Researcher: This site is largely helical and mixes greasy side chains with amides and charges, so a binder has to cover the former without stranding the latter away from water. The target is a Mediator of RNA polymerase II transcription subunit from Arabidopsis thaliana, and the binder is an antibody Fv, numbered sequentially along each chain.

Target: MENENGDDWREEVFQKLRSMRERYLPHVTDVYQRLADKLNHEESLPQQQRSKHFDKFQSMKTNIEQLIQVLSLRKRNIMPILKDCRWDYYEKRIIYFLITLRTGWEDSTAKAASRSVS

Starting design: VH: EVQLQQPGPVLVKPGASVRMSCKASGYTFTEFSMNWVKQSHGKSLEWIGIINPKNGKTKYNQKFKGKATLTVDTSSSTAYMELNSLTSEDSAVYYCTRLFSLYASEDLDDYWGQGTSVTVSS VL: DVVLTQTPLSLPVNIGDQASISCKSTKSLVNFLDFNDLDWYLQKPGQSPQLLIYLATSRYSGVPDRFSGSGSGTDFTLKISRVEAEDLGVYYCFQNYSLGTFGSGTKLEIK

Predicted structure:
């Protein structure tokens, strides 16, 4: 009815996700691991010693976990409700997210090193 | 046809442990996570935790950490939950379920076992 | 942690009445793909729970069109346009955004 082979749309979505997985999953996994390590350290501290941004970082971790799940979808697990999903929009969100986090961490490291030298 | 088969009622003594099974059939067991849910008589549903059969990774409701242990046997397509140090507050019906998940559903899948009634009595 | 608060806890109705059940979350349930990770279940007496609505608004297969879900973010509503005897039981909202949580339940019963 709405597709010519019954699975054409699912294959199209899967190929898009496979492309995004190949491009971004290594970087997403790296960001996730760094964030998880930071949060695990802070969880071992008394609540008064935790960063004021702790809750924000926990929310970011949840978002990254969801992203990893999306990138790891198998073809047969792609539900019809995802047929019209705006994958180009979400790809741009992934790129922005990775650039923002990597730049922020690198900038913080560079600033800390600069203060030590001066 | 997807089925989640759970054993019938179990009577156990306080302080003991109980291990209950959930035998899955009609689908590829390792492709879908298994959830466990508690329902005490006259009370609401409580999510206990989830296990990924492919790698054995679990997540638990904080309330059930240390109380419940989720495992799988992929060779028999069976999920297990063990409850330790039983008290009367553990008396409940326990369901295994393949809850709907946007990320792991092949179709509009929602399947529940019939539940195992656990009664803790001295 | 995410807490779901349902109101009312008990909803007495006559057959044919409209029914409305509220579920409120302490945190937004909008996931990475902009879906609301909130589902509605019905548990009839003596039965396992059954899915009615998934992703806040989508009706599960075989569920009559008198059931509808609405809302987004933190506020969600389940409506039954004309209650039938087979609709009686306890309704639960469920979030799967972060470590699953059920609401407290709403018992739909005859006046």
């Amino acid at each position: 009815m709405e597709n010519e082979n019954g699975d054409d749309w699912r294959e199209e979505v899967f190929q898009k996700l496979r492309s995004m997985r190949e491009r971004y999953l290594p970087h997403v996994t790296d960001v996730y691991q760094r964030l998880a390590d930071k949060l695990n350290h802070e969880e071992s501290l008394p609540q008064q010693q935790r960063s004021k941004h702790f809750d924000k970082f926990q929310s970011m971790k949840t978002n990254i976990e969801q992203l990893i799940q999306v990138l790891s979808l198998r073809k047969r697990n792609i539900m019809p409700i995802l047929k019209d999903c705006r994958w180009d929009y979400y790809e741009k969100r992934i790129i922005y997210f990775l650039i923002t986090l990597r730049t922020g961490w690198e900038d913080s490291t560079a600033k800390a090193a600069s203060r030590s030298v001066s | 046809e997807v089925q989640l088969q759970q054993p019938g009622p179990v009577l156990v003594k306080p302080g003991a442990s109980v291990r209950m099974s959930c035998k899955a059939s009609g689908y590829t067991f390792t492709e879908f996570s298994m959830n466990w849910v508690k329902q005490s008589h006259g009370k609401s549903l409580e999510w206990i935790g989830i296990i990924n059969p492919k790698n054995g990774k679990t997540k638990y409701n904080q309330k059930f950490k240390g109380k419940a242990t989720l495992t799988v046997d992929t060779s028999s397509s069976t999920a297990y939950m063990e409850l330790n140090s039983l008290t009367s507050e553990d008396s409940a019906v326990y369901y295994c379920t393949r809850l709907f998940s946007l990320y792991a559903s092949e179709d509009l899948d929602d399947y529940w076992g019939q539940g195992t009634s656990v009664t803790v009595s001295s | 942690d995410v807490v779901l608060t349902q109101t009312p806890l008990s909803l007495p109705v006559n057959i044919g009445d409209q029914a409305s059940i509220s579920c409120k979350s302490t945190k937004s349930l909008v996931n990475f793909l902009d879906f609301n990770d909130l589902d509605w279940y019905l548990q009839k007496p003596g039965q396992s729970p059954q899915l009615l609505i998934y992703l806040a608004t989508s009706r599960y297969s075989g569920v009559p069109d008198r059931f509808s879900g609405s809302g987004s973010g933190t506020d969600f509503t389940l409506k039954i346009s004309r209650v039938e005897a087979e609709d009686l039981g306890v309704y639960y909202c469920f979030q799967n955004y972060s470590l699953g949580t059920f609401g407290s339940g709403t018992k739909l019963e005859i006046k």

Modeller: All structures and binding effects here are computed, and none is an experimental measurement.

Researcher: Light-chain Leu33, in CDR-L1, lies against target Val70, Trp87 and Tyr90, and its backbone hydrogen-bonds to Tyr90. Does L33F increase predicted binding, decrease it or leave it unchanged?

Modeller: It decreases sharply, and no reliable bound structure emerges. A rigid ring may be too bulky for the space leucine fills.

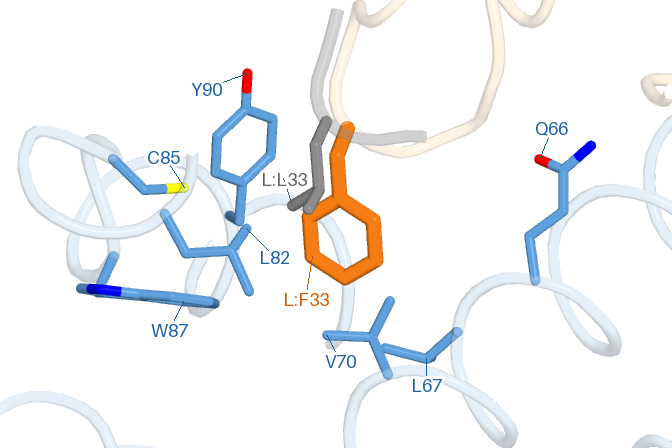
Light-chain L33F near target Val70, Trp87 and Tyr90, with the old side chain gray, the new one orange and target residues blue. Dashes in these pictures mark polar contacts in a single prediction; the text goes by what most predictions agree on, which may be fewer bonds.

Researcher: Heavy-chain Tyr103, in CDR-H3, rests on target Gln69 and Val70. Does Y103I give stronger predicted binding than the baseline, still the starting design?

Modeller: No, it weakens greatly, leaving the placement uncertain. Isoleucine probably lacks the reach and flat face of a ring.

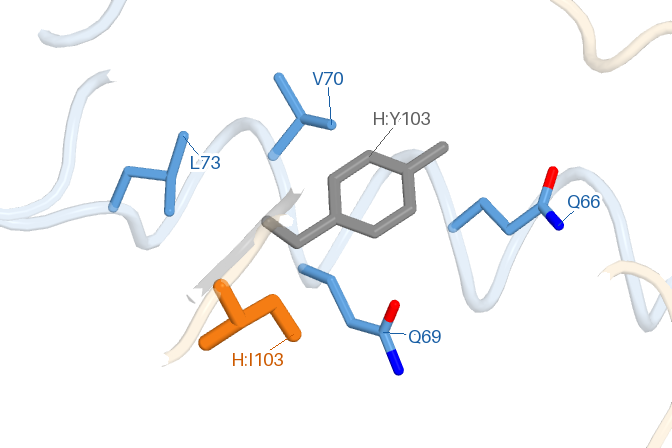
Heavy-chain Y103I beside target Gln66, Gln69, Val70 and Leu73.

Researcher: Take heavy-chain E31R and L102I with light-chain N31Y and Y97F. In that order, the old residues form a salt bridge with target Arg74, contact Leu82, graze Gln66, and cover Thr62 and Gln66. Is this design predicted to bind worse?

Modeller: Yes, far worse, with no dependable complex to inspect. Arginine facing Arg74 could turn attraction into repulsion, but no single edit can be blamed.

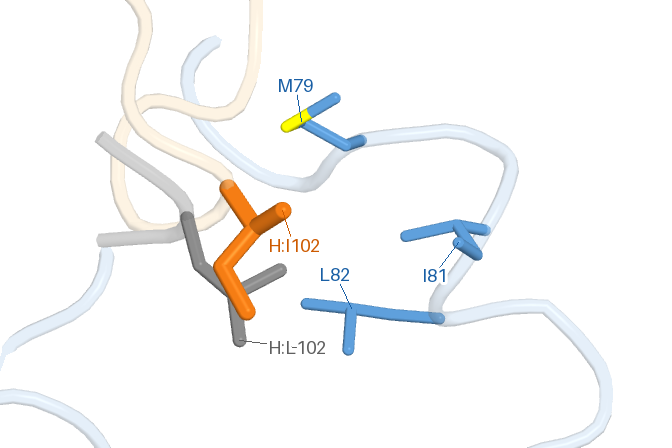
Heavy-chain L102I, overlaid on the earlier design's pose, near target Met79, Ile81 and Leu82.

Researcher: Heavy-chain Phe100, in CDR-H3, sits against target Met79. How would you classify the predicted effect of F100N on binding?

Modeller: A large decrease, and the binding geometry is unresolved. A small polar amide is probably a poor partner for methionine, which associates well with aromatic rings.

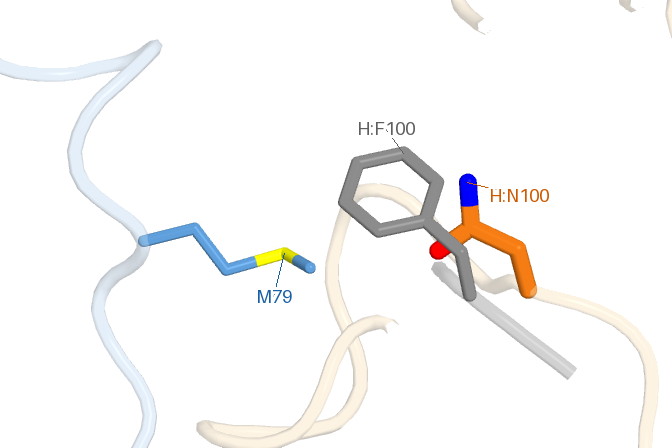
Heavy-chain F100N beside target Met79.

Researcher: Heavy-chain Leu108 just brushes target Met79, while light-chain Tyr97, in CDR-L3, covers Thr62 and Gln66. Do L108Q and Y97L together strengthen modelled binding?

Modeller: No, it weakens a great deal, and the Fv finds no convincing placement. Losing the ring or adding polarity near the methionine could be responsible.

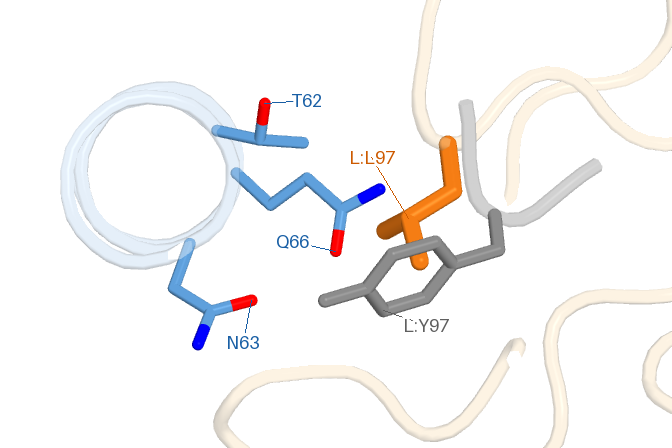
Light-chain Y97L near target Thr62, Asn63 and Gln66.

Researcher: Light-chain Asn31 grazes target Gln66, and the same chain's framework Tyr54 leans on Met79. Is a design with N31G and Y54E expected to bind worse?

Modeller: Yes, much worse, with no trustworthy arrangement. Glutamate puts charge beside a greasy patch and glycine may loosen CDR-L1, though their effects cannot be separated.

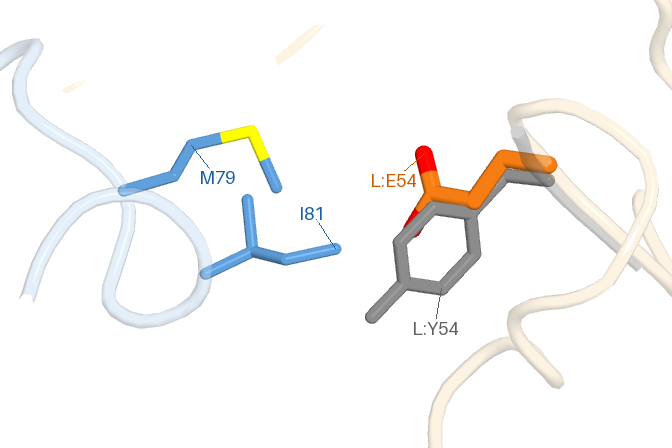
Light-chain Y54E, overlaid on the earlier design's pose, near target Met79 and Ile81.

Researcher: Consider heavy-chain Y103F with D107N. Tyr103 rests on target Gln69 and Val70, while Asp107 has no lasting target contact. Is predicted binding increased, decreased or unchanged?

Modeller: Increased, and both edits enter the baseline. Phe103 keeps those contacts and adds target Leu73, while Asn107 still makes none consistently. A ring without the hydroxyl may suit this nonpolar spot, but removing the aspartate's charge could also contribute.

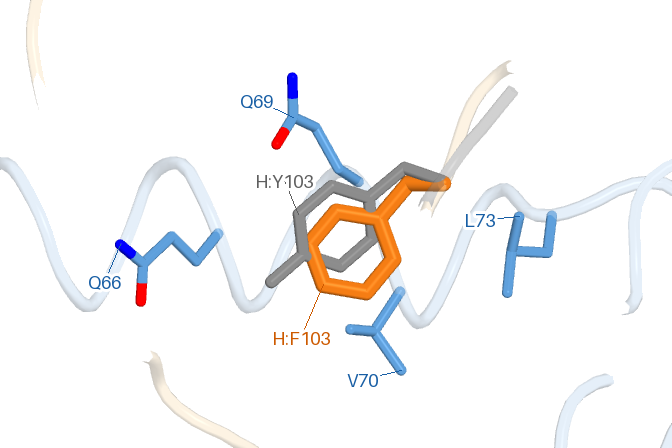
Heavy-chain Y103F beside target Gln66, Gln69, Val70 and Leu73.

Researcher: Light-chain Ser98, in CDR-L3, only skims target Thr62. Does S98Y bring stronger predicted binding?

Modeller: No, it is far weaker, and the complex is poorly defined. With these neighbors, the loop may be unable to accommodate a large ring.

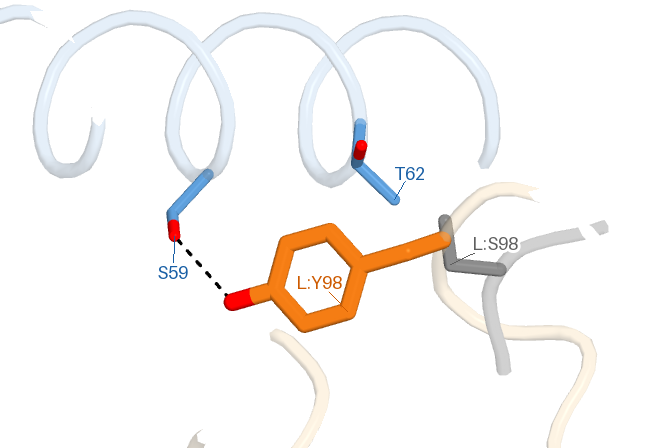
Light-chain S98Y near target Ser59 and Thr62.

Researcher: Heavy-chain Leu102, in CDR-H3, contacts target Leu82. Is the L102V design predicted to bind worse than the baseline?

Modeller: Yes, far worse, without a credible bound structure. In this setting, the shorter side chain may leave a gap.

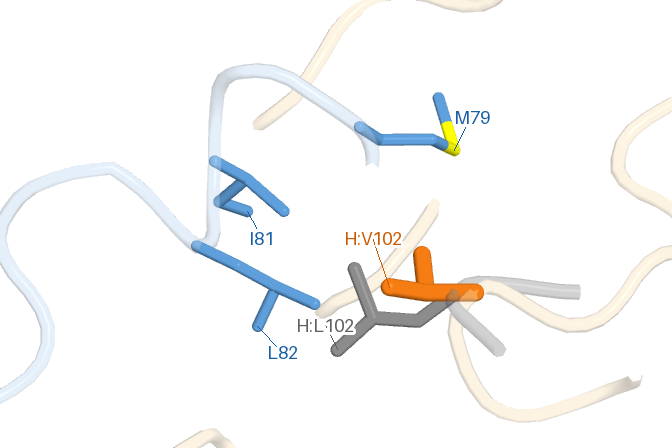
Heavy-chain L102V near target Met79, Ile81 and Leu82.

Researcher: Combine heavy-chain L102V with light-chain D37S, Y97F and S98Y. Leu102 contacts target Leu82, Asp37 has no stable target partner, Tyr97 covers Thr62 and Gln66, and Ser98 skims Thr62. Which way does predicted binding move, if at all?

Modeller: It increases, and all four edits join the baseline. Val102 meets target Met79 and Leu82, Ser37 grazes Gln66, Phe97 adds Asn63, and Tyr98 spreads over Gln58, Ser59 and Thr62. Light-chain Lys27 gains a salt bridge to target Asp55 and a hydrogen bond to Gln58, and heavy-chain Ser105 gains a backbone hydrogen bond with Asn77. Meanwhile, heavy-chain Phe103 leaves target Gln69, and light-chain Phe32 loses its hydrogen bond to Gln66 and its contact with Tyr90.

L102V and S98Y each lower predicted binding alone, so context matters. The combination may seat the Fv differently, and no edit earns the credit by itself.

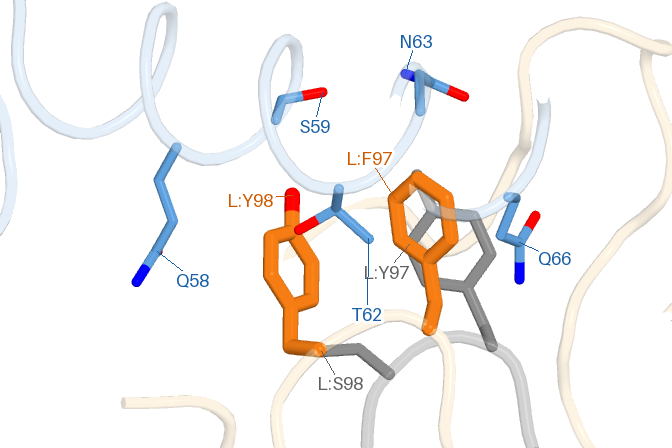
Light-chain Y97F and S98Y beside target Gln58, Ser59, Thr62, Asn63 and Gln66.

Researcher: Heavy-chain Ala104, in CDR-H3, lightly touches target Gln69 and Leu73. Does A104S strengthen computed binding?

Modeller: Yes, it does, and the baseline takes it on. Ser104 touches the same residues just as lightly, but neighboring Ser105 trades its hydrogen bond with target Asn77 for one to the backbone of Arg74. The benefit may be indirect, through the loop's shape.

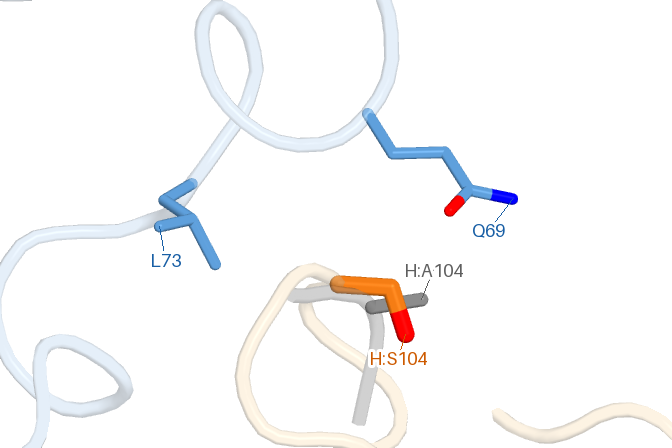
Heavy-chain A104S near target Gln69 and Leu73.

Researcher: Light-chain Ser58, in CDR-L2, brushes target Ile81, and the same chain's Gly100 has no persistent target contact. Do S58N and G100R together make predicted binding worse?

Modeller: No, the designs are comparable, and the baseline stays. Asn58 settles against Ile81, Arg100 finds no steady partner, and heavy-chain Glu31 gains a salt bridge to target Arg76. The added contacts do not explain the flat result.

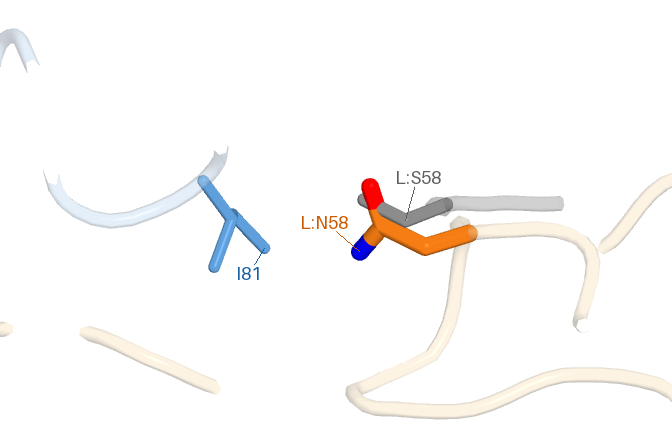
Light-chain S58N beside target Ile81.

Researcher: Heavy-chain Phe100 still sits against target Met79. Does F100D raise predicted binding, lower it or leave it alone?

Modeller: It lowers it greatly. Asp100 holds no regular target contact, heavy-chain Val102 loses Leu82, and Ser105 loses its bond to Arg74. Together with the asparagine result, this suggests that the ring both covers Met79 and supports the loop.

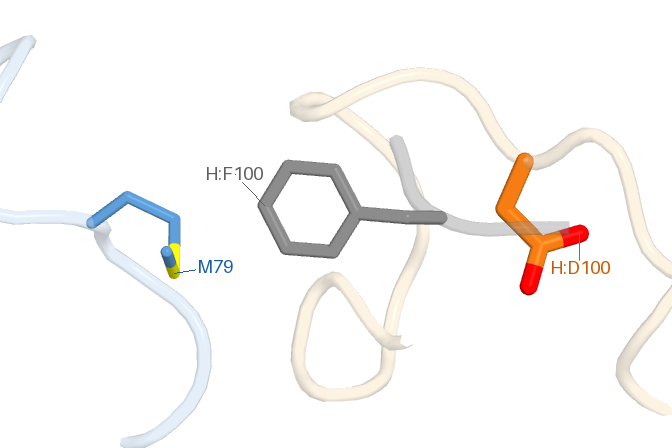
Heavy-chain F100D beside target Met79.

Researcher: Light-chain Phe32, in CDR-L1, lies against target Asn63, Gln66 and Leu67, with backbone hydrogen bonds to Asn63 and Arg93. Does F32L give stronger modelled binding?

Modeller: No, it weakens. Leu32 keeps both hydrogen bonds and contacts Asn63 and Arg93, but gives up Gln66 and Leu67. The backbone bonds probably soften the loss of the broader side chain.

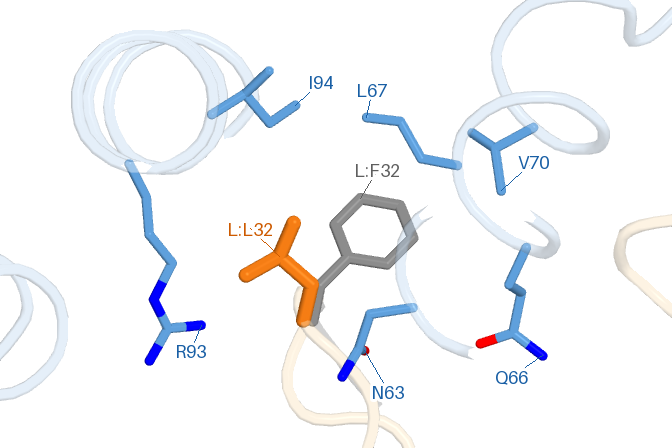
Light-chain F32L among target Asn63, Gln66, Leu67, Val70, Arg93 and Ile94.

Researcher: Light-chain Phe97 covers target Thr62 and Asn63. Is the F97L design expected to bind worse?

Modeller: Yes, far worse. Leu97 keeps Thr62 and adds a backbone hydrogen bond to it, but loses Asn63. Light-chain Lys27 loses its bond to target Gln58, and Phe32 swaps Gln66 for Arg93. Heavy-chain Ser105 returns from target Arg74 to Asn77, and Lys65 gains a salt bridge to Glu43. These scattered shifts suggest that the ring helps position the whole Fv.

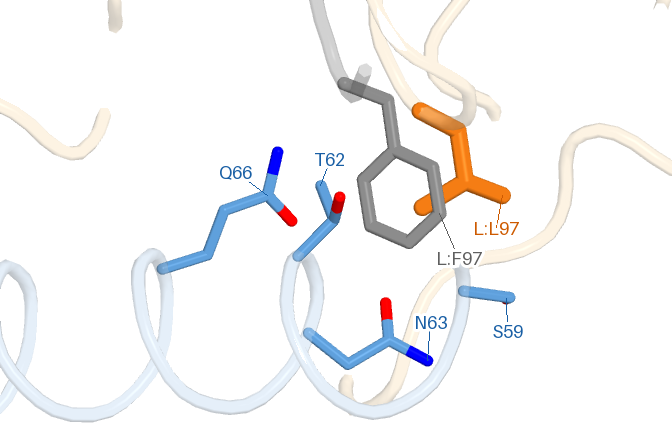
Light-chain F97L beside target Ser59, Thr62, Asn63 and Gln66.

Researcher: Which design comes out best overall?

Modeller: The one carrying heavy-chain L102V, Y103F, A104S and D107N with light-chain D37S, Y97F and S98Y. It is predicted to bind far better than the start, with a confidently modelled interface.

Final design: VH: EVQLQQPGPVLVKPGASVRMSCKASGYTFTEFSMNWVKQSHGKSLEWIGIINPKNGKTKYNQKFKGKATLTVDTSSSTAYMELNSLTSEDSAVYYCTRLFSVFSSENLDDYWGQGTSVTVSS VL: DVVLTQTPLSLPVNIGDQASISCKSTKSLVNFLDFNSLDWYLQKPGQSPQLLIYLATSRYSGVPDRFSGSGSGTDFTLKISRVEAEDLGVYYCFQNFYLGTFGSGTKLEIK

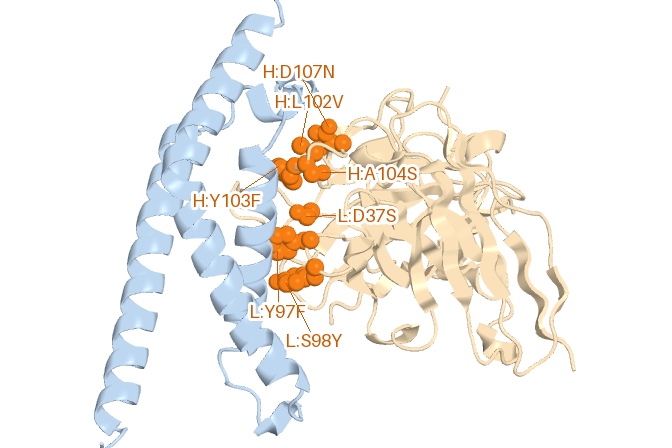
The whole final complex, with the target pale blue, the binder pale orange and side chains that differ from the start as orange spheres.

Researcher: What does this target want from a binder?

Modeller: The predictions favor nonpolar cover for target Met79, Ile81 and Leu82, supplied by heavy-chain Phe100 and Val102 and light-chain Phe35. Along the target helix from Gln58 to Val70, they favor rings at heavy-chain 103 and light-chain 32, 97 and 98. Beside target Trp87 and Tyr90, they prefer leucine at light-chain 33.

Polar contacts complete the modelled interface. Light-chain Asp34 pairs with target Arg93, light-chain Lys27 with Asp55, and heavy-chain Lys59 with Glu65. Serine is favored at heavy-chain 104, next to Ser105 and its hydrogen bond to the target backbone.

The predictions argue against small polar or acidic residues at heavy-chain 100, aliphatic replacements for the rings at heavy-chain 103 and light-chain 32 and 97, and phenylalanine at light-chain 33. They favor heavy-chain Val102 and light-chain Tyr98 only in combination with the edits that accompany them, so neither should be borrowed alone.